Mutating a minibinder against a TrfB repressor domain

The binder covers a largely polar surface of a bacterial TrfB transcriptional repressor protein domain-containing protein. This surface includes a threonine-bearing loop, which offers hydroxyl and backbone groups for hydrogen bonding, and a nearby helix with several charged side chains. All structures and outcomes here are model predictions, so experiments might show different effects on binding.

Target sequence: MARKQTRSMTQEEWDRLLPAMQTFTHLSTEIGHSVLVKGESNKDVAERVGRTKQNVGSTVKRIWDLYQSLAVDIEGEKLRKVDVWIPEKLALKVLKEAEKYAINQSKVE

Starting minibinder, 94 residues: DEYITPEDVERFEARLQGLSEEALQRIGLQLAELARREGIISDRQFDFLESEFGAFASERDTGSLASAMFDLLELLERKNARADDVIEIFEKNQ

Co-folded model of the target and the binder:
Amino acid sequence: MARKQTRSMTQEEWDRLLPAMQTFTHLSTEIGHSVLVKGESNKDVAERVGRTKQNVGSTVKRIWDLYQSLAVDIEGEKLRKVDVWIPEKLALKVLKEAEKYAINQSKVE
Amino acid sequence: DEYITPEDVERFEARLQGLSEEALQRIGLQLAELARREGIISDRQFDFLESEFGAFASERDTGSLASAMFDLLELLERKNARADDVIEIFEKNQ
Repeated sequence: MARKQTRSMTQEEWDRLLPAMQTFTHLSTEIGHSVLVKGESNKDVAERVGRTKQNVGSTVKRIWDLYQSLAVDIEGEKLRKVDVWIPEKLALKVLKEAEKYAINQSKVE
Repeated sequence: DEYITPEDVERFEARLQGLSEEALQRIGLQLAELARREGIISDRQFDFLESEFGAFASERDTGSLASAMFDLLELLERKNARADDVIEIFEKNQ
């Protein structure tokens, strides 16, 4: 079962993100640009920079999460990504209330 | 030495290979707290790092924890974090 990947950015979007990437190394930034902007595969980038495909994938995910956190920044409200087990009724309430913050989030399955 | 050196960073990075996810999380959060306290990162950058170290996730990708830790250690070295502070965090959480 394959999940469709839709993570990409234009160069213009990348340029707006880059000032917020001060906590990322130059190498991590290069990896992110190669995959998210240039569309290179994780495997090809990993081989070029001497890292594992898993490390490249993890780095790209971290940059993508940063991008999403900044794209839905509502005045006075700090956004957090949560990934925990909770009762189903609570999860449904949370997801319904989260819809108003979904402007730049990836497509939901 | 007053500040962590590139050799210190290499030593710490090598030690990450043997740490549990729980230890990586504890060390990562404490290093992020150090960076915030020293003005190396903003409160907003700290909040993002806190999320990356999985404070509220039931499962963690060890690769993501390690990736975030590598970047944080190199940031601390680049920004002249004090060696004693970083060493203490690693030793306290072995």

The binder initially engages the target mainly through its third and fourth helices, which meet the target loop from Gln22 to Thr25 and the target helix around Arg62. Each trial mutates the best design so far, called the reference, and is compared with it.

Trial 1 makes D71Q and L75F in helix 4, and predicted binding is greatly reduced. Binder Asp71 had a salt bridge to target Arg62 and hydrogen bonds to target Thr25 and Ser28, while binder Leu75 rested on target Thr23. The variant cannot be placed reliably. Losing the charge is a plausible cause, though the bulkier phenylalanine may contribute.

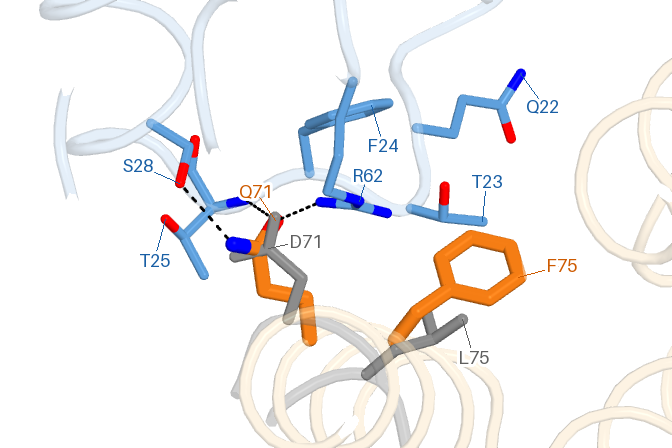
D71Q and L75F near target Gln22 to Thr25, Ser28 and Arg62, with old side chains gray, new ones orange and target residues blue. In every panel, a dashed line is a polar contact in that particular model; only those that persist from model to model count as bonds in the text.

Trial 2 pairs E52D in helix 3 with S67D in helix 4 and underperforms badly in silico. Binder Glu52 formed a salt bridge with target Arg62, and binder Ser67 hydrogen bonded to target Thr59 and Arg62. No dependable pose emerges, but the shorter acid may lack reach, and a carboxylate may fit poorly where a hydroxyl sat.

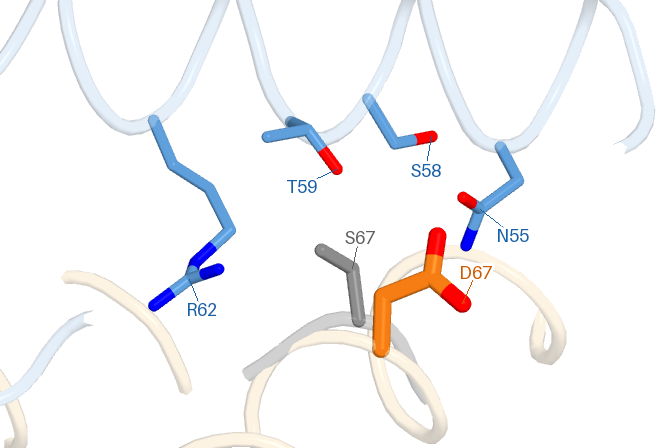
S67D, with the variant laid onto the earlier pose, beside target Asn55, Ser58, Thr59 and Arg62.

With A68V and R78K in trial 3, the modelled interface deteriorates sharply. In helix 4, binder Ala68 lay against target Arg62, and binder Arg78 hydrogen bonded to the backbone of target Gln22. Valine may crowd its neighbour, or lysine may miss that bond, but the variant's placement is too uncertain to tell.

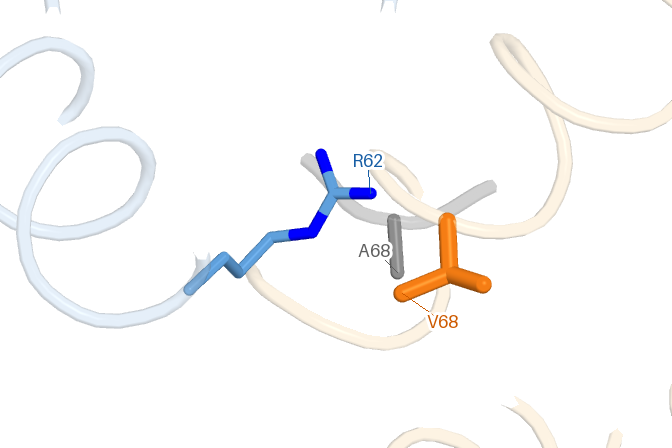
A68V beside target Arg62.

Trial 4 introduces F48H and S64R, and predicted binding is strongly reduced. Binder Phe48, in helix 3, leaned on target Asp65 and Leu66, while binder Ser64, in helix 4, grazed target Ser58 and Arg62. Histidine is more polar, and the new arginine could repel target Arg62, though without a trustworthy pose both explanations are guesses.

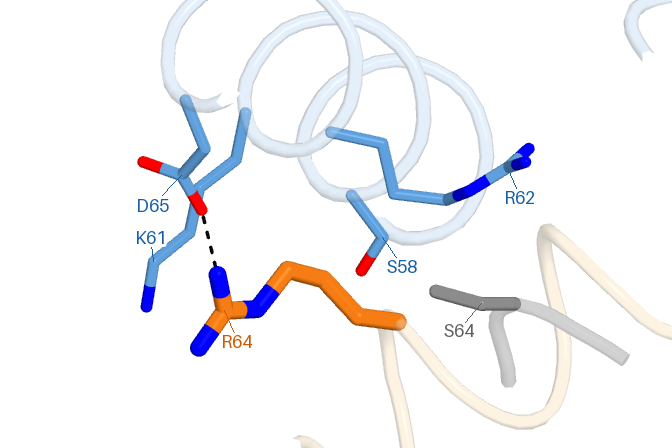
S64R among target Ser58, Lys61, Arg62 and Asp65.

Trial 5, Q17D with L49F, outperforms the starting design in silico and becomes the reference. Binder loop position 17 makes no lasting contact either way. In helix 3, binder Phe49 settles against target Thr23, which leucine only brushed, so the larger ring is the likelier contributor. The binder also shifts, bringing its Phe48 onto target Gln22 and breaking the salt bridge from its Asp47 to target Lys78.

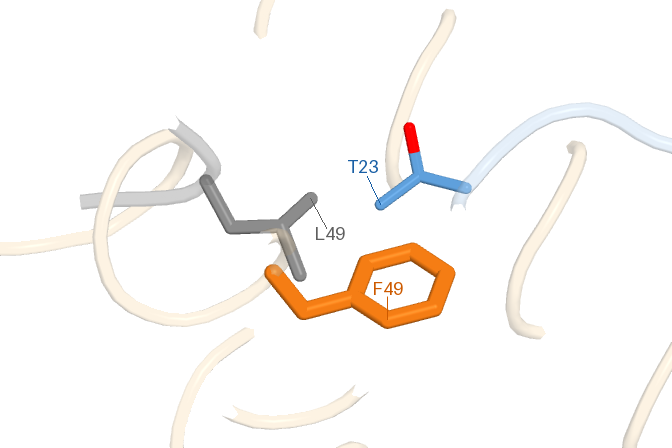
L49F beside target Thr23.

The loop mutations F56Y and S58F in trial 6 leave predicted binding essentially unchanged. Neither position steadily contacts the target in the reference. Binder Tyr56 now skims target Asp83 and Val84, and binder Phe58 lies against that aspartate, probably a poor partner for a nonpolar ring.

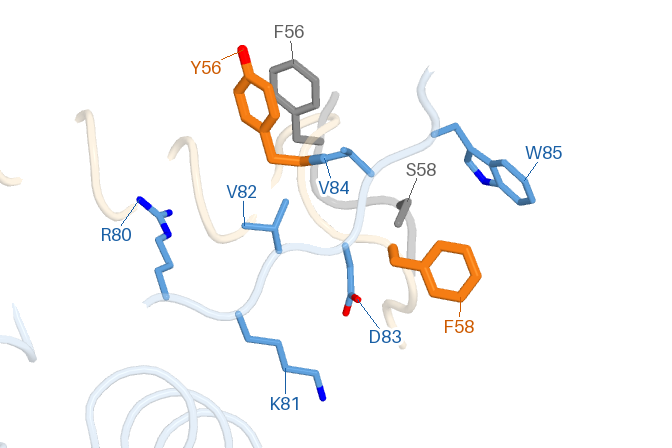
F56Y and S58F with target Arg80 to Trp85.

Trial 7 combines F56H with S64V and performs about like the reference in silico. Binder position 56 stays unengaged, while binder Val64 presses on target Lys61 and Arg62, which serine hardly reached. The pose moves and the hydrogen bond from binder Glu52 to target Thr23 is among the losses, perhaps offsetting the added packing.

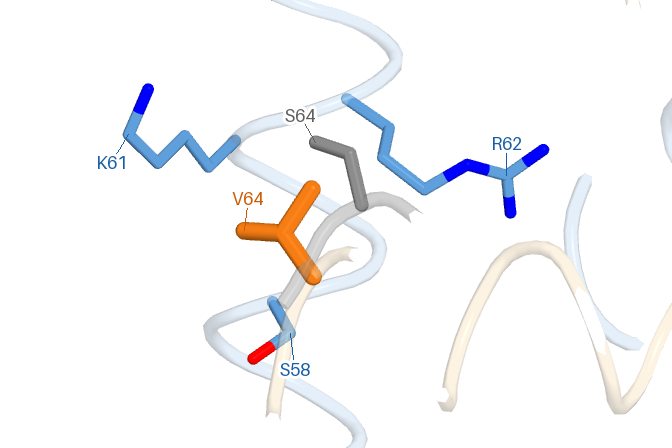
S64V near target Ser58, Lys61 and Arg62.

In trial 8, L75Y, the modelled interface improves, and the mutation is carried forward. Binder Tyr75 keeps leucine's contact with target Thr25 and adds a hydrogen bond to the backbone of target Phe24, as the pose adjusts. This lone mutation earns the credit, probably because tyrosine combines a packing surface with a hydroxyl that can reach the loop backbone.

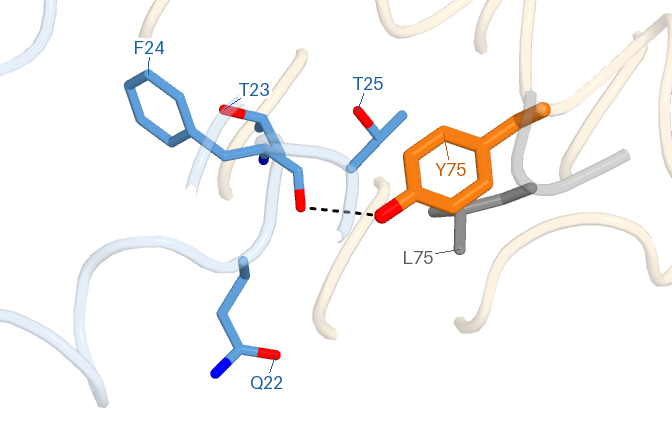
L75Y beside target Gln22 to Thr25.

Trial 9 makes F70Y in helix 4, and predicted binding is about the same. Both rings lie against target Arg51, and tyrosine adds a hydrogen bond to it. Such a bond may do little more than replace bonds to water.

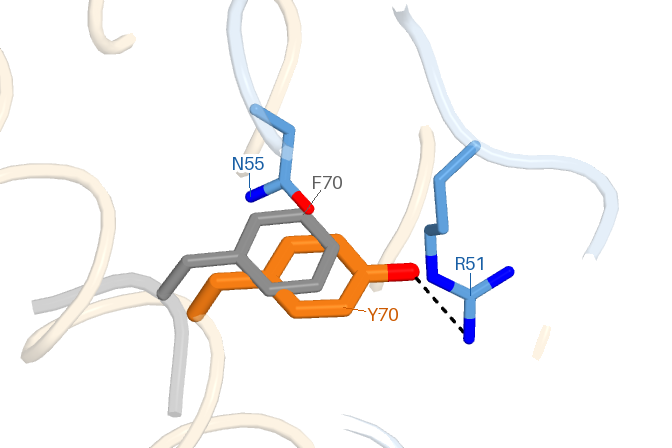
F70Y near target Arg51 and Asn55.

F48W, in trial 10, leaves the modelled interface about level with the reference. Tryptophan touches target Ala20 and Gln22 just as phenylalanine does. Binder Glu52 gains packing against target Arg62, but the larger ring brings no evident benefit.

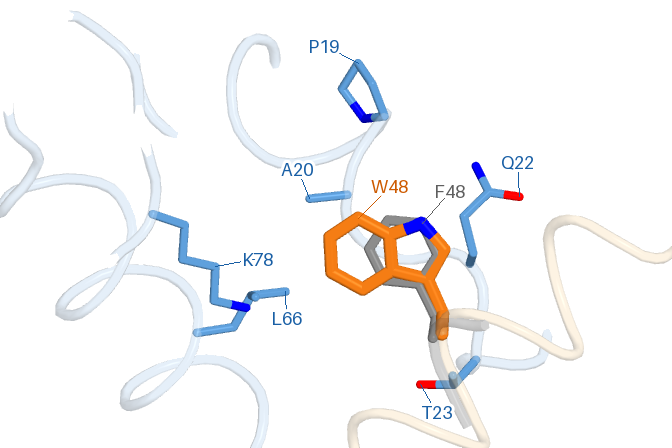
F48W with target residues including Ala20, Gln22 and Thr23.

Trial 11 joins T62P to F70Y, with predicted binding effectively unchanged. Binder position 62, in helix 4, has no stable target contact as either residue. Binder Tyr70 retains phenylalanine's packing against target Arg51, this time without the hydrogen bond, which suggests that bond is marginal.

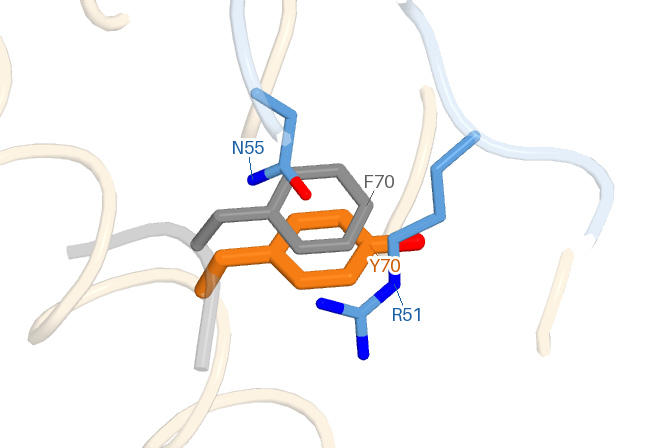
F70Y alongside target Arg51 and Asn55.

Trial 12, E13D with E52R, underperforms the reference by a wide margin in silico. Binder position 13, in helix 1, loses only faint contacts with target Thr52 and Asn55. Binder Glu52 had a hydrogen bond to target Thr23 and a salt bridge to target Arg62, whereas its replacement merely grazes that arginine. Charge reversal is the likely cause, although it is not tested alone.

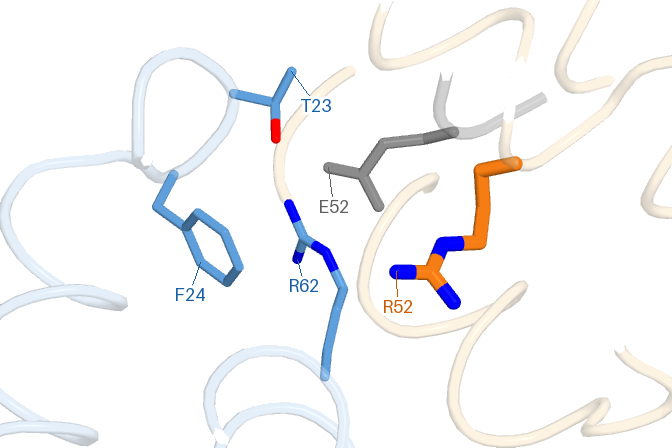
E52R near target Thr23, Phe24 and Arg62.

In trial 13, F70Y comes with E74I and predicted binding is improved, so both enter the reference. In helix 4, binder position 74 trades a salt bridge with target Arg51 for packing against target Thr25. Target Arg51 now pairs with binder Glu13 and hydrogen bonds to binder Tyr70. Since F70Y alone made no difference, isoleucine probably supplies the gain, by itself or with tyrosine; its nonpolar branches should suit threonine's methyl group.

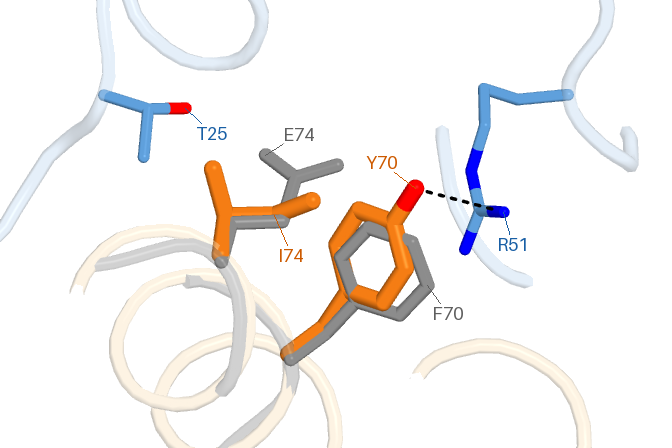
F70Y and E74I near target Thr25 and Arg51, with the old binder laid onto the new pose.

Trial 14 places P6E in helix 1 and roughly matches the reference in silico. The pose shifts, but neither proline nor glutamate holds a contact with the target.

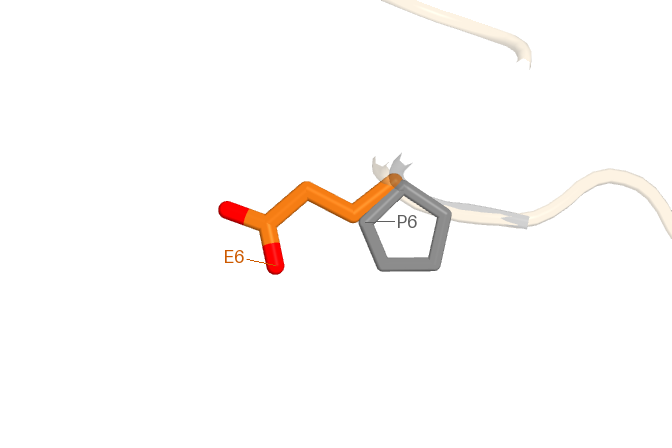
P6E, with no target residue close enough to draw.

With E10L and F48L in trial 15, the modelled interface improves, and both are kept. Binder position 10, previously unengaged, now brushes target Arg51, and binder Leu48 meets target Thr23 in place of Ala20 and Gln22. As the binder moves, its Tyr75 gains hydrogen bonds to the backbone of target Gln22 and Thr23, while its Tyr70 loses the bond to target Arg51. A closer fit to the loop may explain the gain, but neither mutation can be credited separately.

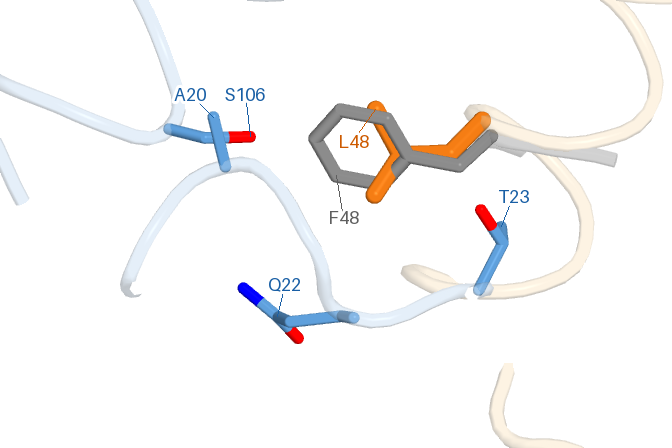
F48L with target Ala20, Gln22, Thr23 and Ser106.

Trial 16 makes F49L and S64T, and predicted binding is reduced. Binder Thr64, like serine, only skims the target helix. Binder Leu49 scarcely reaches target Thr23, and in the altered pose binder Leu48 also stops packing there, while binder Glu13 loses its salt bridge to target Arg51. Together with trial 5, this suggests that the ring at position 49 matters.

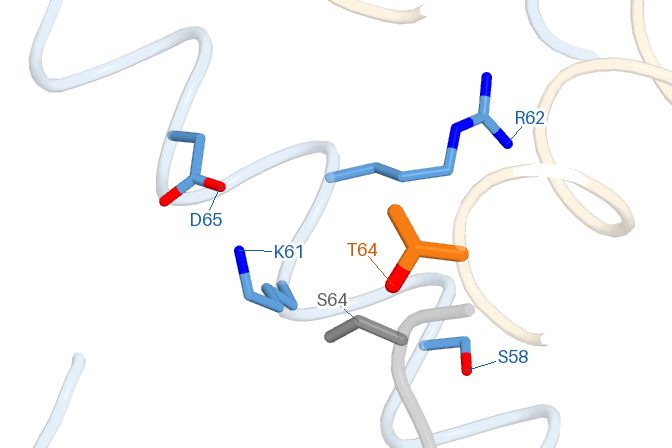
S64T near target Ser58, Lys61, Arg62 and Asp65.

K79G, in trial 17, leaves predicted binding practically unchanged. This helix 4 position has no persistent target contact before or after, and the reference stands.

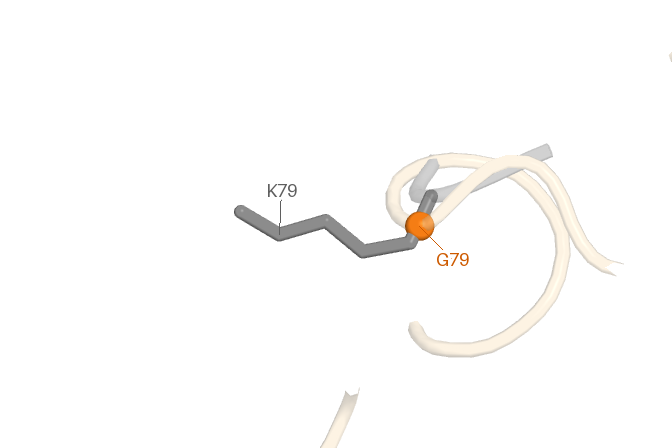
K79G, with no target residue near enough to show.

The best design comes from trial 15. It carries E10L, Q17D, F48L, L49F, F70Y, E74I and L75Y, has a confidently predicted interface, and far outperforms the start in silico.

Its sequence: DEYITPEDVLRFEARLDGLSEEALQRIGLQLAELARREGIISDRQFDLFESEFGAFASERDTGSLASAMYDLLIYLERKNARADDVIEIFEKNQ

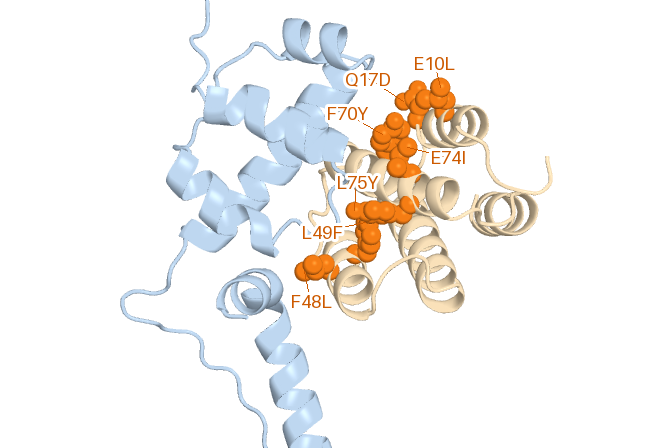
The whole final complex, with the target pale blue, the binder pale orange and side chains that differ from the start as orange spheres.

For this target, the predictions favor a polar network around target Arg62 combined with close packing along the target loop. On the binder, that means acidic Glu52 and Asp71 beside small Ser67 and Ala68, although these were only changed in paired mutations. Target Thr23 suits the hydrophobic binder residues Leu48 and Phe49, target Thr25 suits binder Ile74, and the loop backbone suits the hydroxyl of binder Tyr75. Target Arg51 accepts either phenylalanine or tyrosine at binder position 70. The predictions argue against removing, shortening or reversing the acids facing target Arg62, or crowding that residue, and they show no reward for extra aromatic bulk at binder positions 48, 56 and 58.